A single tyrosine is the only aromatic residue in this patch of the bacterial circadian clock protein KaiB. It sits on a helix, with loops and a strand nearby. The binder is an antibody Fv, numbered sequentially along each chain.

Target: MSRYRFTLFVAGDTARSQRAYASLRRICRERLGDEFEIELVDVVSEPEKAEAHRILTTPTVLKEHPEPRRRITGDLSDATRVMAALGMEPGWPDLLHPA

Starting design: VH: EVQLQESGPSLVKPSQTLSLTCSVTGDSVTKLDWSWIRKFPGNKLEYMGYIDSDGDTSYHPSLKSRISITRDTSKNQYYLQLNSVTTEDTATYYCASYFYGVWGAGTTVTVSS VL: DIVLTQSPATLSVTPGDSVSLSCRASQSDVEFFHWYQQKSHESPRLLIKYVTQLHSGIPSRFSGSGSGTDFTLSINSVETEDFGMYFCQQQLVDFSTFGGGTKLEIK

Structure prediction before any mutation:
């Protein structure tokens, strides 16, 4: 089975960046249990990764796997908004066939 | 590349205030969050607190009554003040970035009469 | 709150050996978990962040694993530059604790 894979882009070594990671992780744990991976990318220390994905603002989450790929930018504290943008709501096709 | 260096006295008397400076080079002190950590004799590390990019602070609860972290943006520095020190505050003090990806070299402070 | 217990306190090995260092948490909510190395007369260096993610510039022979209360730092084929102290850390947004450390030394 293919695991969900996310990349979270943040700006700098800050508490704000940590909160963004915690928010995404909480949502993923609630919806996916342990079947996900989150890569944290700091655009300040790794600008080439941000440029490769054309990241213009932070925080930005990319759902890399499974297809379709999805993206959300901005405040990640609203779980309903994040799940809708990433195709993770109950009954969405991605969650019915997670592979 | 971001670099951090601590400076301040190596000896402080009990009941006095310990004051340390962290000099930041390679980036502005206002762009990131910055922490103080200390290492006691016996290799125990203790998080002390941080100052964020807006200048707001957060402190370890056990230190909250006597710790202050401040900054001076014109000098690109941030500071630790620890009031009413005792011999139990003898430690090596580090400044570090919030994620602890970058650390200063550390400065050893002895609290003794 | 969270106490991190590292074991063993000292681990003596020959270069080329593969080793595992243990860190146990007193509570199971430590999913913001990191590993650091500190060599003699040097500052600490971040190795692994968020349990498994290799920090930029860290050799791939280092890896992290674990969940719940049990976390492991593994070094595949120890090199001479790897000897020193290793610390685990849990981090919440406004609070952090560290383990007591494991000394990795040459046999």
């Amino acid at each position: 089975m293919s695991r969900y894979r996310f990349t979270l882009f943040v700006a700098g070594d800050t508490a704000r960046s940590q909160r963004a990671y915690a928010s995404l992780r909480r949502i993923c744990r609630e919806r996916l249990g342990d079947e996900f991976e989150i890569e944290l990318v700091d655009v300040v220390s790794e600008p080439e990764k941000a440029e490769a994905h054309r990241i213009l603002t932070t925080p930005t989450v990319l759902k890399e796997h499974p297809e379709p790929r999805r993206r959300i930018t901005g405040d990640l504290s609203d779980a309903t908004r994040v799940m809708a943008a990433l195709g993770m709501e109950p009954g969405w096709p991605d969650l019915l066939h997670p592979a | 590349e971001v670099q951090l260096q601590e400076s301040g006295p190596s000896l402080v008397k009990p009941s006095q205030t310990l004051s340390l400076t962290c000099s930041v080079t390679g980036d502005s002190v206002t762009k990131l969050d910055w922490s103080w950590i200390r290492k006691f004799p016996g290799n125990k590390l203790e998080y002390m607190g941080y100052i964020d990019s807006d200048g707001d602070t957060s402190y370890h609860p056990s230190l909250k009554s006597r710790i202050s972290i401040t900054r001076d943006t014109s000098k690109n520095q941030y500071y630790l003040q620890l009031n009413s020190v005792t011999t139990e505050d003898t430690a090596t003090y580090y400044c570090a970035s919030y994620f602890y990806g970058v650390w200063g070299a550390g400065t050893t402070v002895t609290v003794s009469s | 709150d969270i106490v991190l217990t590292q074991s063993p306190a000292t681990l003596s090995v020959t270069p080329g050996d593969s080793v595992s260092l243990s860190c146990r948490a007193s509570q199971s909510d430590v999913e913001f978990f990191h590993w650091y190395q500190q060599k003699s007369h040097e500052s600490p260096r971040l190795l692994i962040k968020y349990v498994t993610q290799l920090h930029s510039g860290i050799p791939s022979r280092f890896s992290g694993s674990g969940s719940g209360t049990d976390f492991t730092l593994s070094i595949n084929s120890v090199e001479t530059e790897d000897f020193g102290m290793y610390f685990c850390q849990q981090q919440l947004v406004d609070f952090s604790t560290f383990g007591g450390g494991t000394k990795l030394e040459i046999k």

All structures and binding effects here are calculated, not measured. Each candidate is compared with the reference, the best design so far. The first reference is the starting design, which has no reliably predicted position on KaiB.

## Lysine and methionine

Problem: What do heavy-chain D33K in CDR-H1 and light-chain Q53M in CDR-L2 do together?

Solution: The candidate ranks lower. Neither design docks convincingly, so contacts cannot say why.

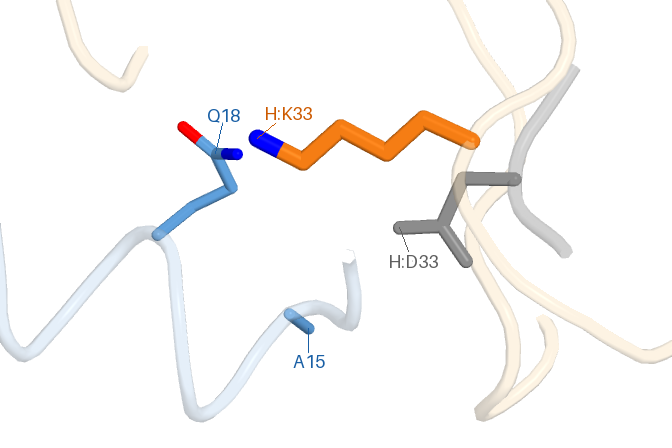
Heavy-chain D33K near target A15 and Q18, the old binder overlaid on the new pose, with the old side chain gray, the new orange and target residues blue. Dashes in these pictures mark polar contacts in a single prediction; a bond that most other predictions lack is treated as absent in the text.

## A charge in CDR-H2

Problem: How does heavy-chain Y50K fare?

Solution: Computed binding goes down. Trading the ring for a flexible charge leaves the pose uncertain.

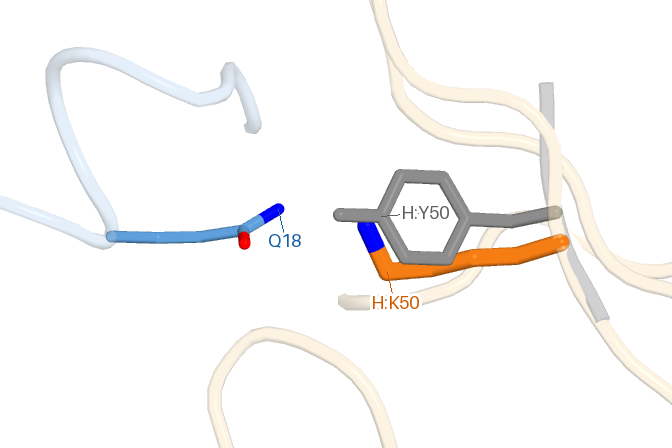
Heavy-chain Y50K near target Q18, the old binder overlaid on the new pose.

## A ring in CDR-H1

Problem: What about heavy-chain L32Y?

Solution: The ranking holds about level, still without a dependable pose, and the leucine stays.

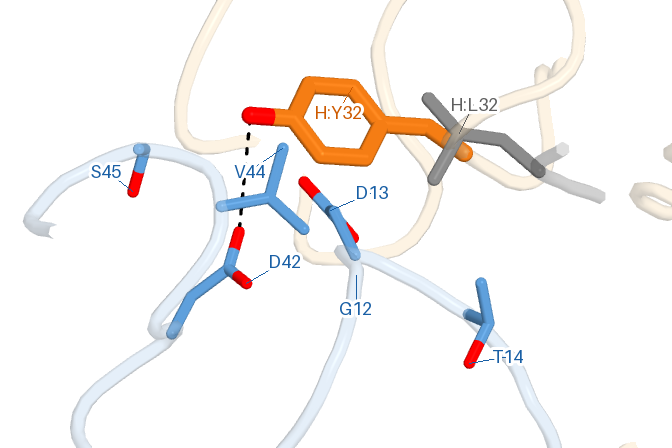
Heavy-chain L32Y near target G12, D13, T14, D42, V44 and S45.

## Proline and threonine

Problem: What comes of heavy-chain S53P in CDR-H2 with light-chain V93T in CDR-L3?

Solution: This pair ranks lower. Docking remains unresolved, and neither edit can be singled out.

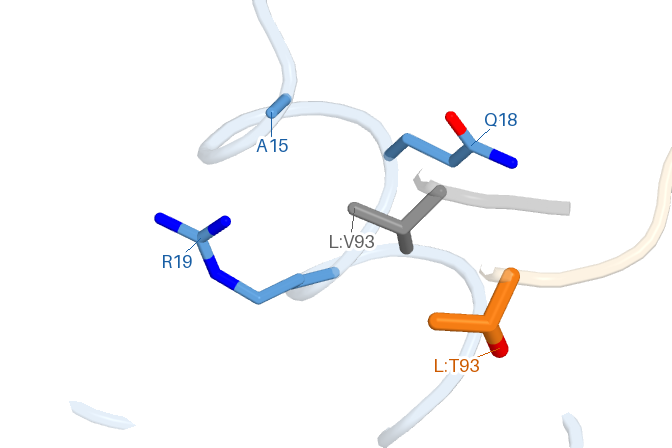
Light-chain V93T near target A15, Q18 and R19.

## Serine in CDR-L3

Problem: What happens with light-chain Q91S?

Solution: Computed binding goes up sharply, and this becomes the reference. A credible pose appears, with the serine hydrogen-bonding to target D13 and resting against Q18. Its short side chain probably offers a hydrogen bond where glutamine is too long to fit.

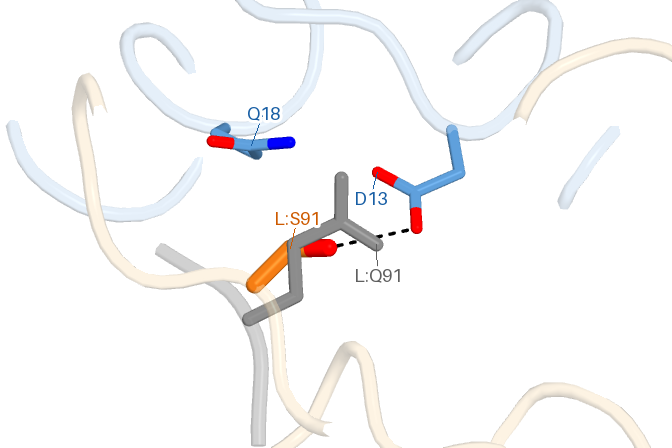
Light-chain Q91S with target D13 and Q18, the old binder overlaid on the new pose.

## Phenylalanine in CDR-H1

Problem: How does heavy-chain D33F compare?

Solution: It ranks far lower. The aspartate lies against target T14 and hydrogen-bonds to the backbone of A15. Phenylalanine is bulkier and cannot make that bond, which may be why the pose becomes uncertain again.

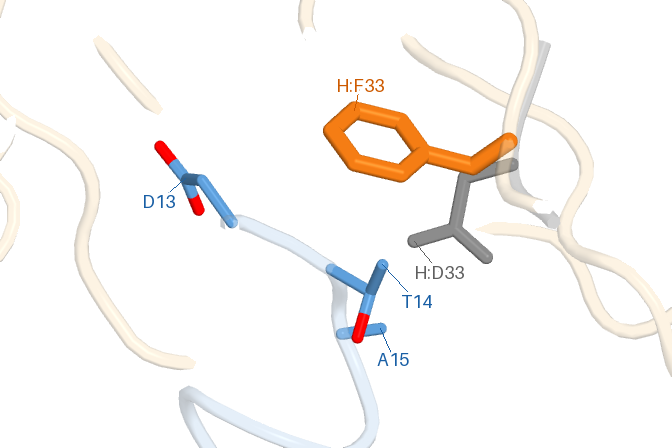
Heavy-chain D33F near target D13, T14 and A15, the variant overlaid on the earlier pose.

## Proline in CDR-L1

Problem: What does light-chain E31P do?

Solution: The candidate ranks far higher and takes over as the reference. Glutamate contacts target Y21, while proline reaches both Y21 and L40. A nonpolar side chain plausibly suits this greasy surface better than a charge does.

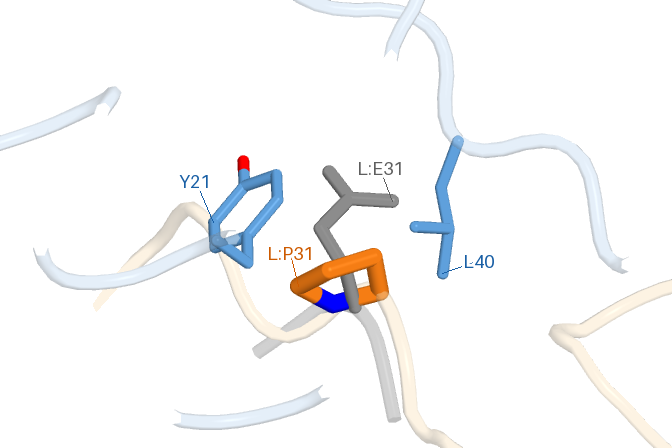
Light-chain E31P with target Y21 and L40.

## Leucine at the same position

Problem: And light-chain P31L?

Solution: Computed binding hardly moves, so proline stays. Leucine keeps target Y21 and L40 and adds I38. Light-chain D29, S91 and L92 also gain contacts, to no clear benefit. The tie suggests that nonpolar character matters more here than proline's rigidity.

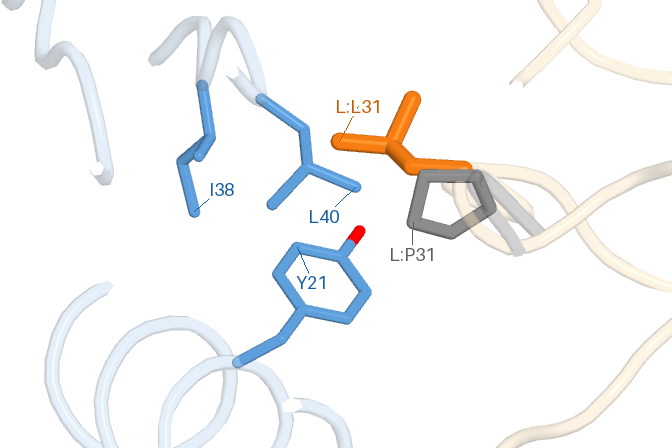
Light-chain P31L with target Y21, I38 and L40.

## A framework position

Problem: Does light-chain K49R matter?

Solution: The two designs rank about equally, and the edit is dropped. Lysine grazes target S45 and arginine grazes D13, so neither seems to contribute much.

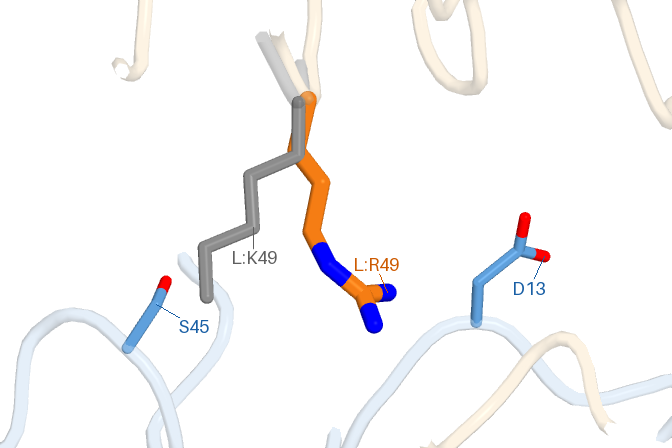
Light-chain K49R near target D13 and S45.

## Leucine for a ring

Problem: What follows from light-chain F32L in CDR-L1?

Solution: Computed binding goes down steeply. Phenylalanine spans target D13, S17, Q18, Y21 and L40, but leucine retains only Q18 and Y21. The pose shifts, and heavy-chain F99 loses target G12, T14 and V44. Gains elsewhere, including a salt bridge from heavy-chain D54 to target R16, do not compensate. The broad ring appears to seat the binder.

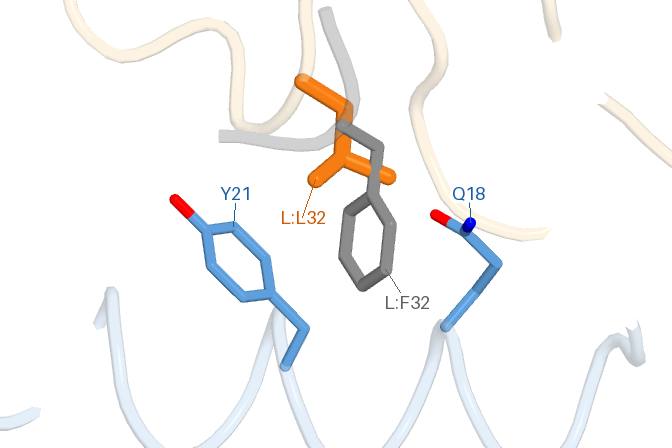
Light-chain F32L with target Q18 and Y21, the old binder overlaid on the new pose.

## Two heavy-chain loops

Problem: How does heavy-chain D33F fare alongside heavy-chain Y98K in CDR-H3?

Solution: Together they rank lower. The lysine meets target D13 more fully than the tyrosine does, but F33 keeps only target T14 and loses the A15 backbone bond. Heavy-chain Y50 picks up a bond to that backbone, while heavy-chain F99 loses T14. D33F is suspect from its earlier showing, though the lysine's share is unknown.

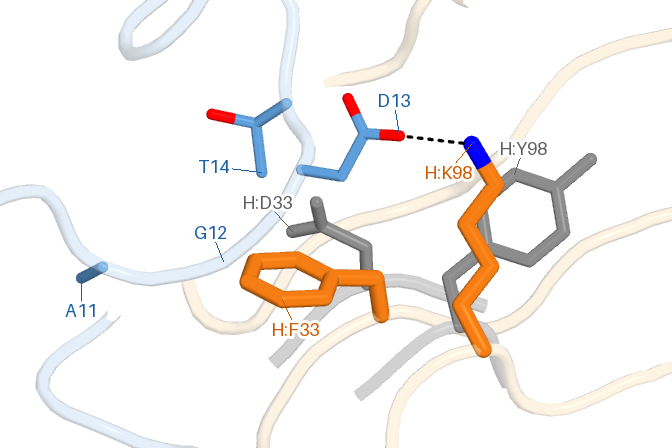
Heavy-chain D33F and Y98K near target A11, G12, D13 and T14, the old binder overlaid on the new pose.

## A hydroxyl in CDR-H3

Problem: What does heavy-chain F99Y change?

Solution: Computed binding stays about the same, and phenylalanine is retained. It covers target A11, G12, T14 and V44, whereas tyrosine keeps G12 and V44. Either ring seems adequate.

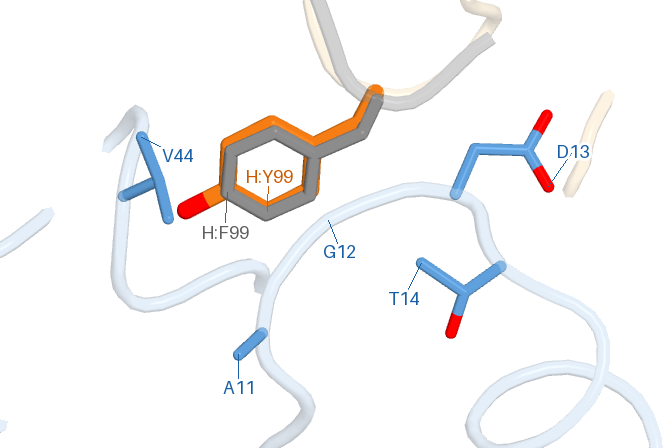
Heavy-chain F99Y near target A11, G12, D13, T14 and V44.

## Asparagine and serine

Problem: What about heavy-chain Y98N with light-chain L92S in CDR-L3?

Solution: The pair ranks higher, and both edits enter the reference. Asparagine settles against target D13, which tyrosine only skims. Light-chain position 92 brushes target Q18 before and after, while neighbouring V93 gains target A22. Smaller polar side chains may allow a closer fit, but the credit cannot be divided.

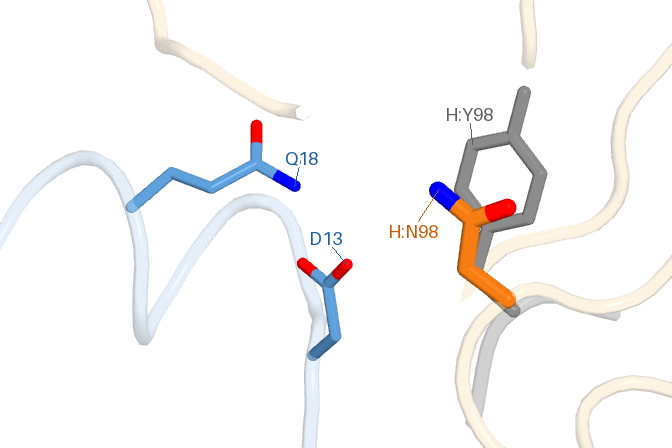
Heavy-chain Y98N near target D13 and Q18.

## Lysine in CDR-L2

Problem: How does light-chain Q53K do?

Solution: The ranking is essentially unchanged, so glutamine stays. It hydrogen-bonds to target S45 and E46, while lysine simply lies against them, with no salt bridge to E46. Those hydrogen bonds look dispensable.

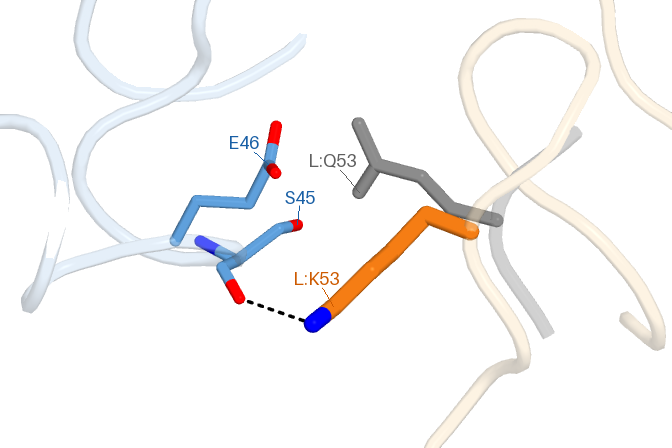
Light-chain Q53K with target S45 and E46.

## Both third loops

Problem: What results from heavy-chain F99K with light-chain V93P?

Solution: Computed binding goes down. The ring's cover of target A11, G12, T14 and V44 gives way to glancing lysine contacts with G12, D13 and V44. Proline keeps target Q18 and R19 but loses A22. Either loss of packing could be responsible.

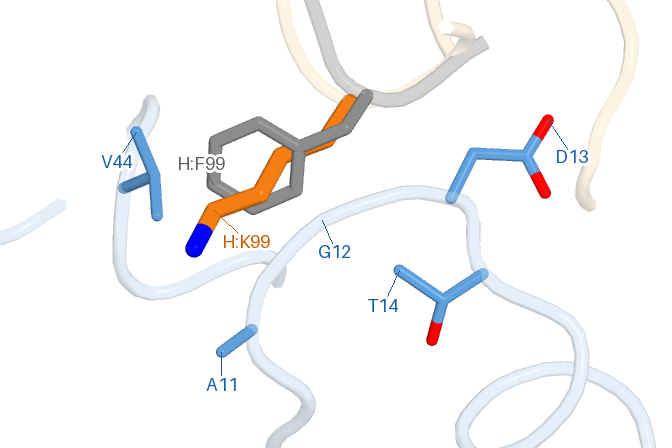
Heavy-chain F99K near target A11, G12, D13, T14 and V44.

## Methionine in CDR-L2

Problem: What is the effect of light-chain Y50M?

Solution: It ranks about even and is not kept. Tyrosine contacts target L40 and hydrogen-bonds to D42 and the D13 backbone. Methionine rests against target G12, D13 and D42 without such bonds, and light-chain Q53 loses its own to target S45 and E46. The contacts do not explain why this costs so little.

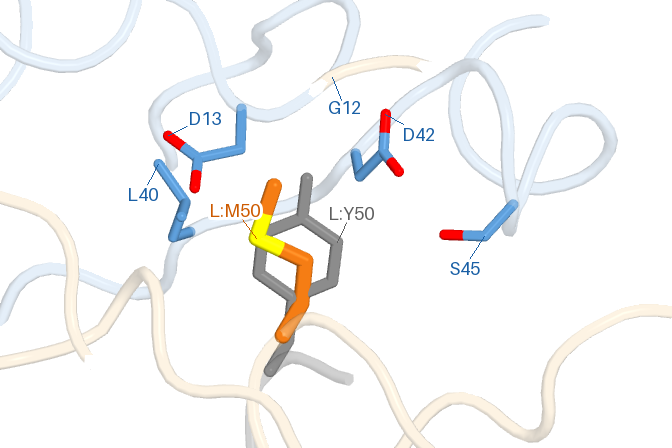
Light-chain Y50M near target G12, D13, L40, D42 and S45.

## Two leucines

Problem: How do heavy-chain N98L and light-chain F32L fare together?

Solution: The candidate ranks far lower. Heavy-chain L98 only skims target D13 and Q18. Light-chain L32 lacks the ring's contacts with target S17 and Y21, and light-chain V93 loses target Q18, R19 and A22. F32L alone is costly in the earlier candidate, so it probably explains much of this drop.

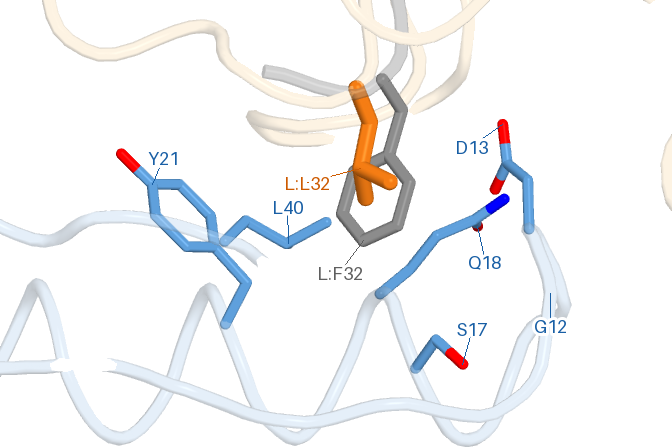
Light-chain F32L near target G12, D13, S17, Q18, Y21 and L40.

## Neighbours in CDR-L1

Problem: What happens when light-chain P31L joins light-chain F32Y?

Solution: Computed binding goes down a long way. Leucine keeps target Y21 and L40 and adds Q18. Tyrosine hydrogen-bonds to target D42 and the G12 backbone but loses Q18 and Y21, while light-chain Y50 loses target L40 and its D13 backbone bond. Since P31L alone is neutral in an earlier reference, the hydroxyl is the likelier cause, perhaps drawing the ring away from the helix.

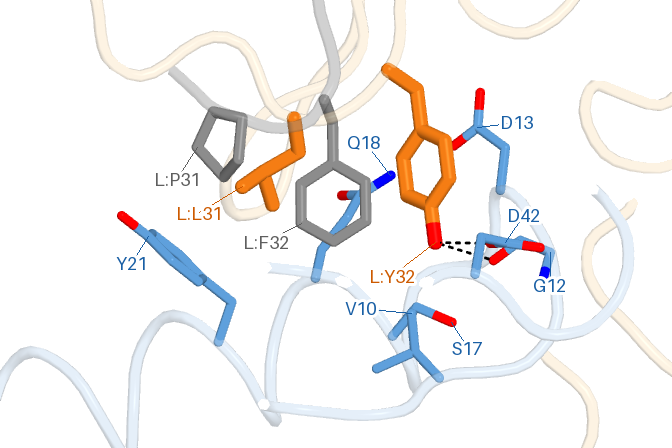
Light-chain F32Y and P31L near target V10, G12, D13, S17, Q18, Y21 and D42.

## The overall best

The best design carries light-chain E31P, Q91S and L92S with heavy-chain Y98N. It ranks far higher than the start and has a confidently predicted interface.

Final design: VH: EVQLQESGPSLVKPSQTLSLTCSVTGDSVTKLDWSWIRKFPGNKLEYMGYIDSDGDTSYHPSLKSRISITRDTSKNQYYLQLNSVTTEDTATYYCASNFYGVWGAGTTVTVSS VL: DIVLTQSPATLSVTPGDSVSLSCRASQSDVPFFHWYQQKSHESPRLLIKYVTQLHSGIPSRFSGSGSGTDFTLSINSVETEDFGMYFCQQSSVDFSTFGGGTKLEIK

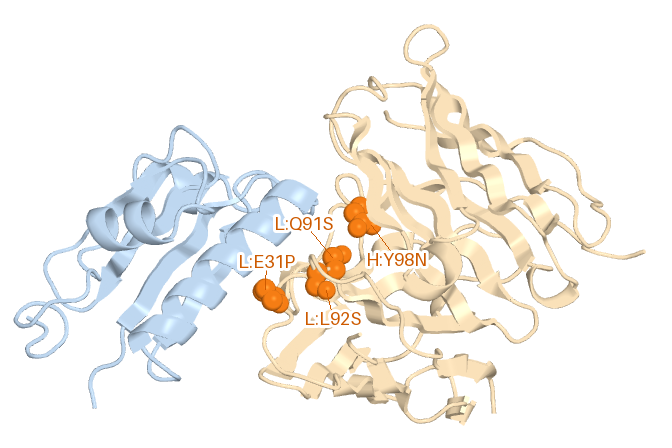
The final complex, with the target pale blue, the binder pale orange and side chains that differ from the start as orange spheres.

## What KaiB wants from a binder

Around target Y21 and L40, the predictions favor nonpolar cover: proline or leucine at light-chain 31, and phenylalanine at light-chain 32. At the edge of that patch, light-chain D29 forms a salt bridge with target R25, though no edit tests it.

Around target D13, they favor compact polar residues, above all serine at light-chain 91, which shares the job of hydrogen-bonding to D13 with light-chain H34. Heavy-chain N98 and light-chain S92 are supported only as a pair. Heavy-chain 33 does best as aspartate, bonded to the target A15 backbone, and an aromatic ring at heavy-chain 99 appears to suit target G12 and V44. Light-chain 49, 50 and 53 each tolerate the replacement tried.

The predictions argue against glutamine at light-chain 91, glutamate at light-chain 31, phenylalanine at heavy-chain 33, and leucine or probably tyrosine at light-chain 32. Added hydrogen bonds or salt bridges do not rescue computed binding in the candidates that give up that phenylalanine's fit against the target helix.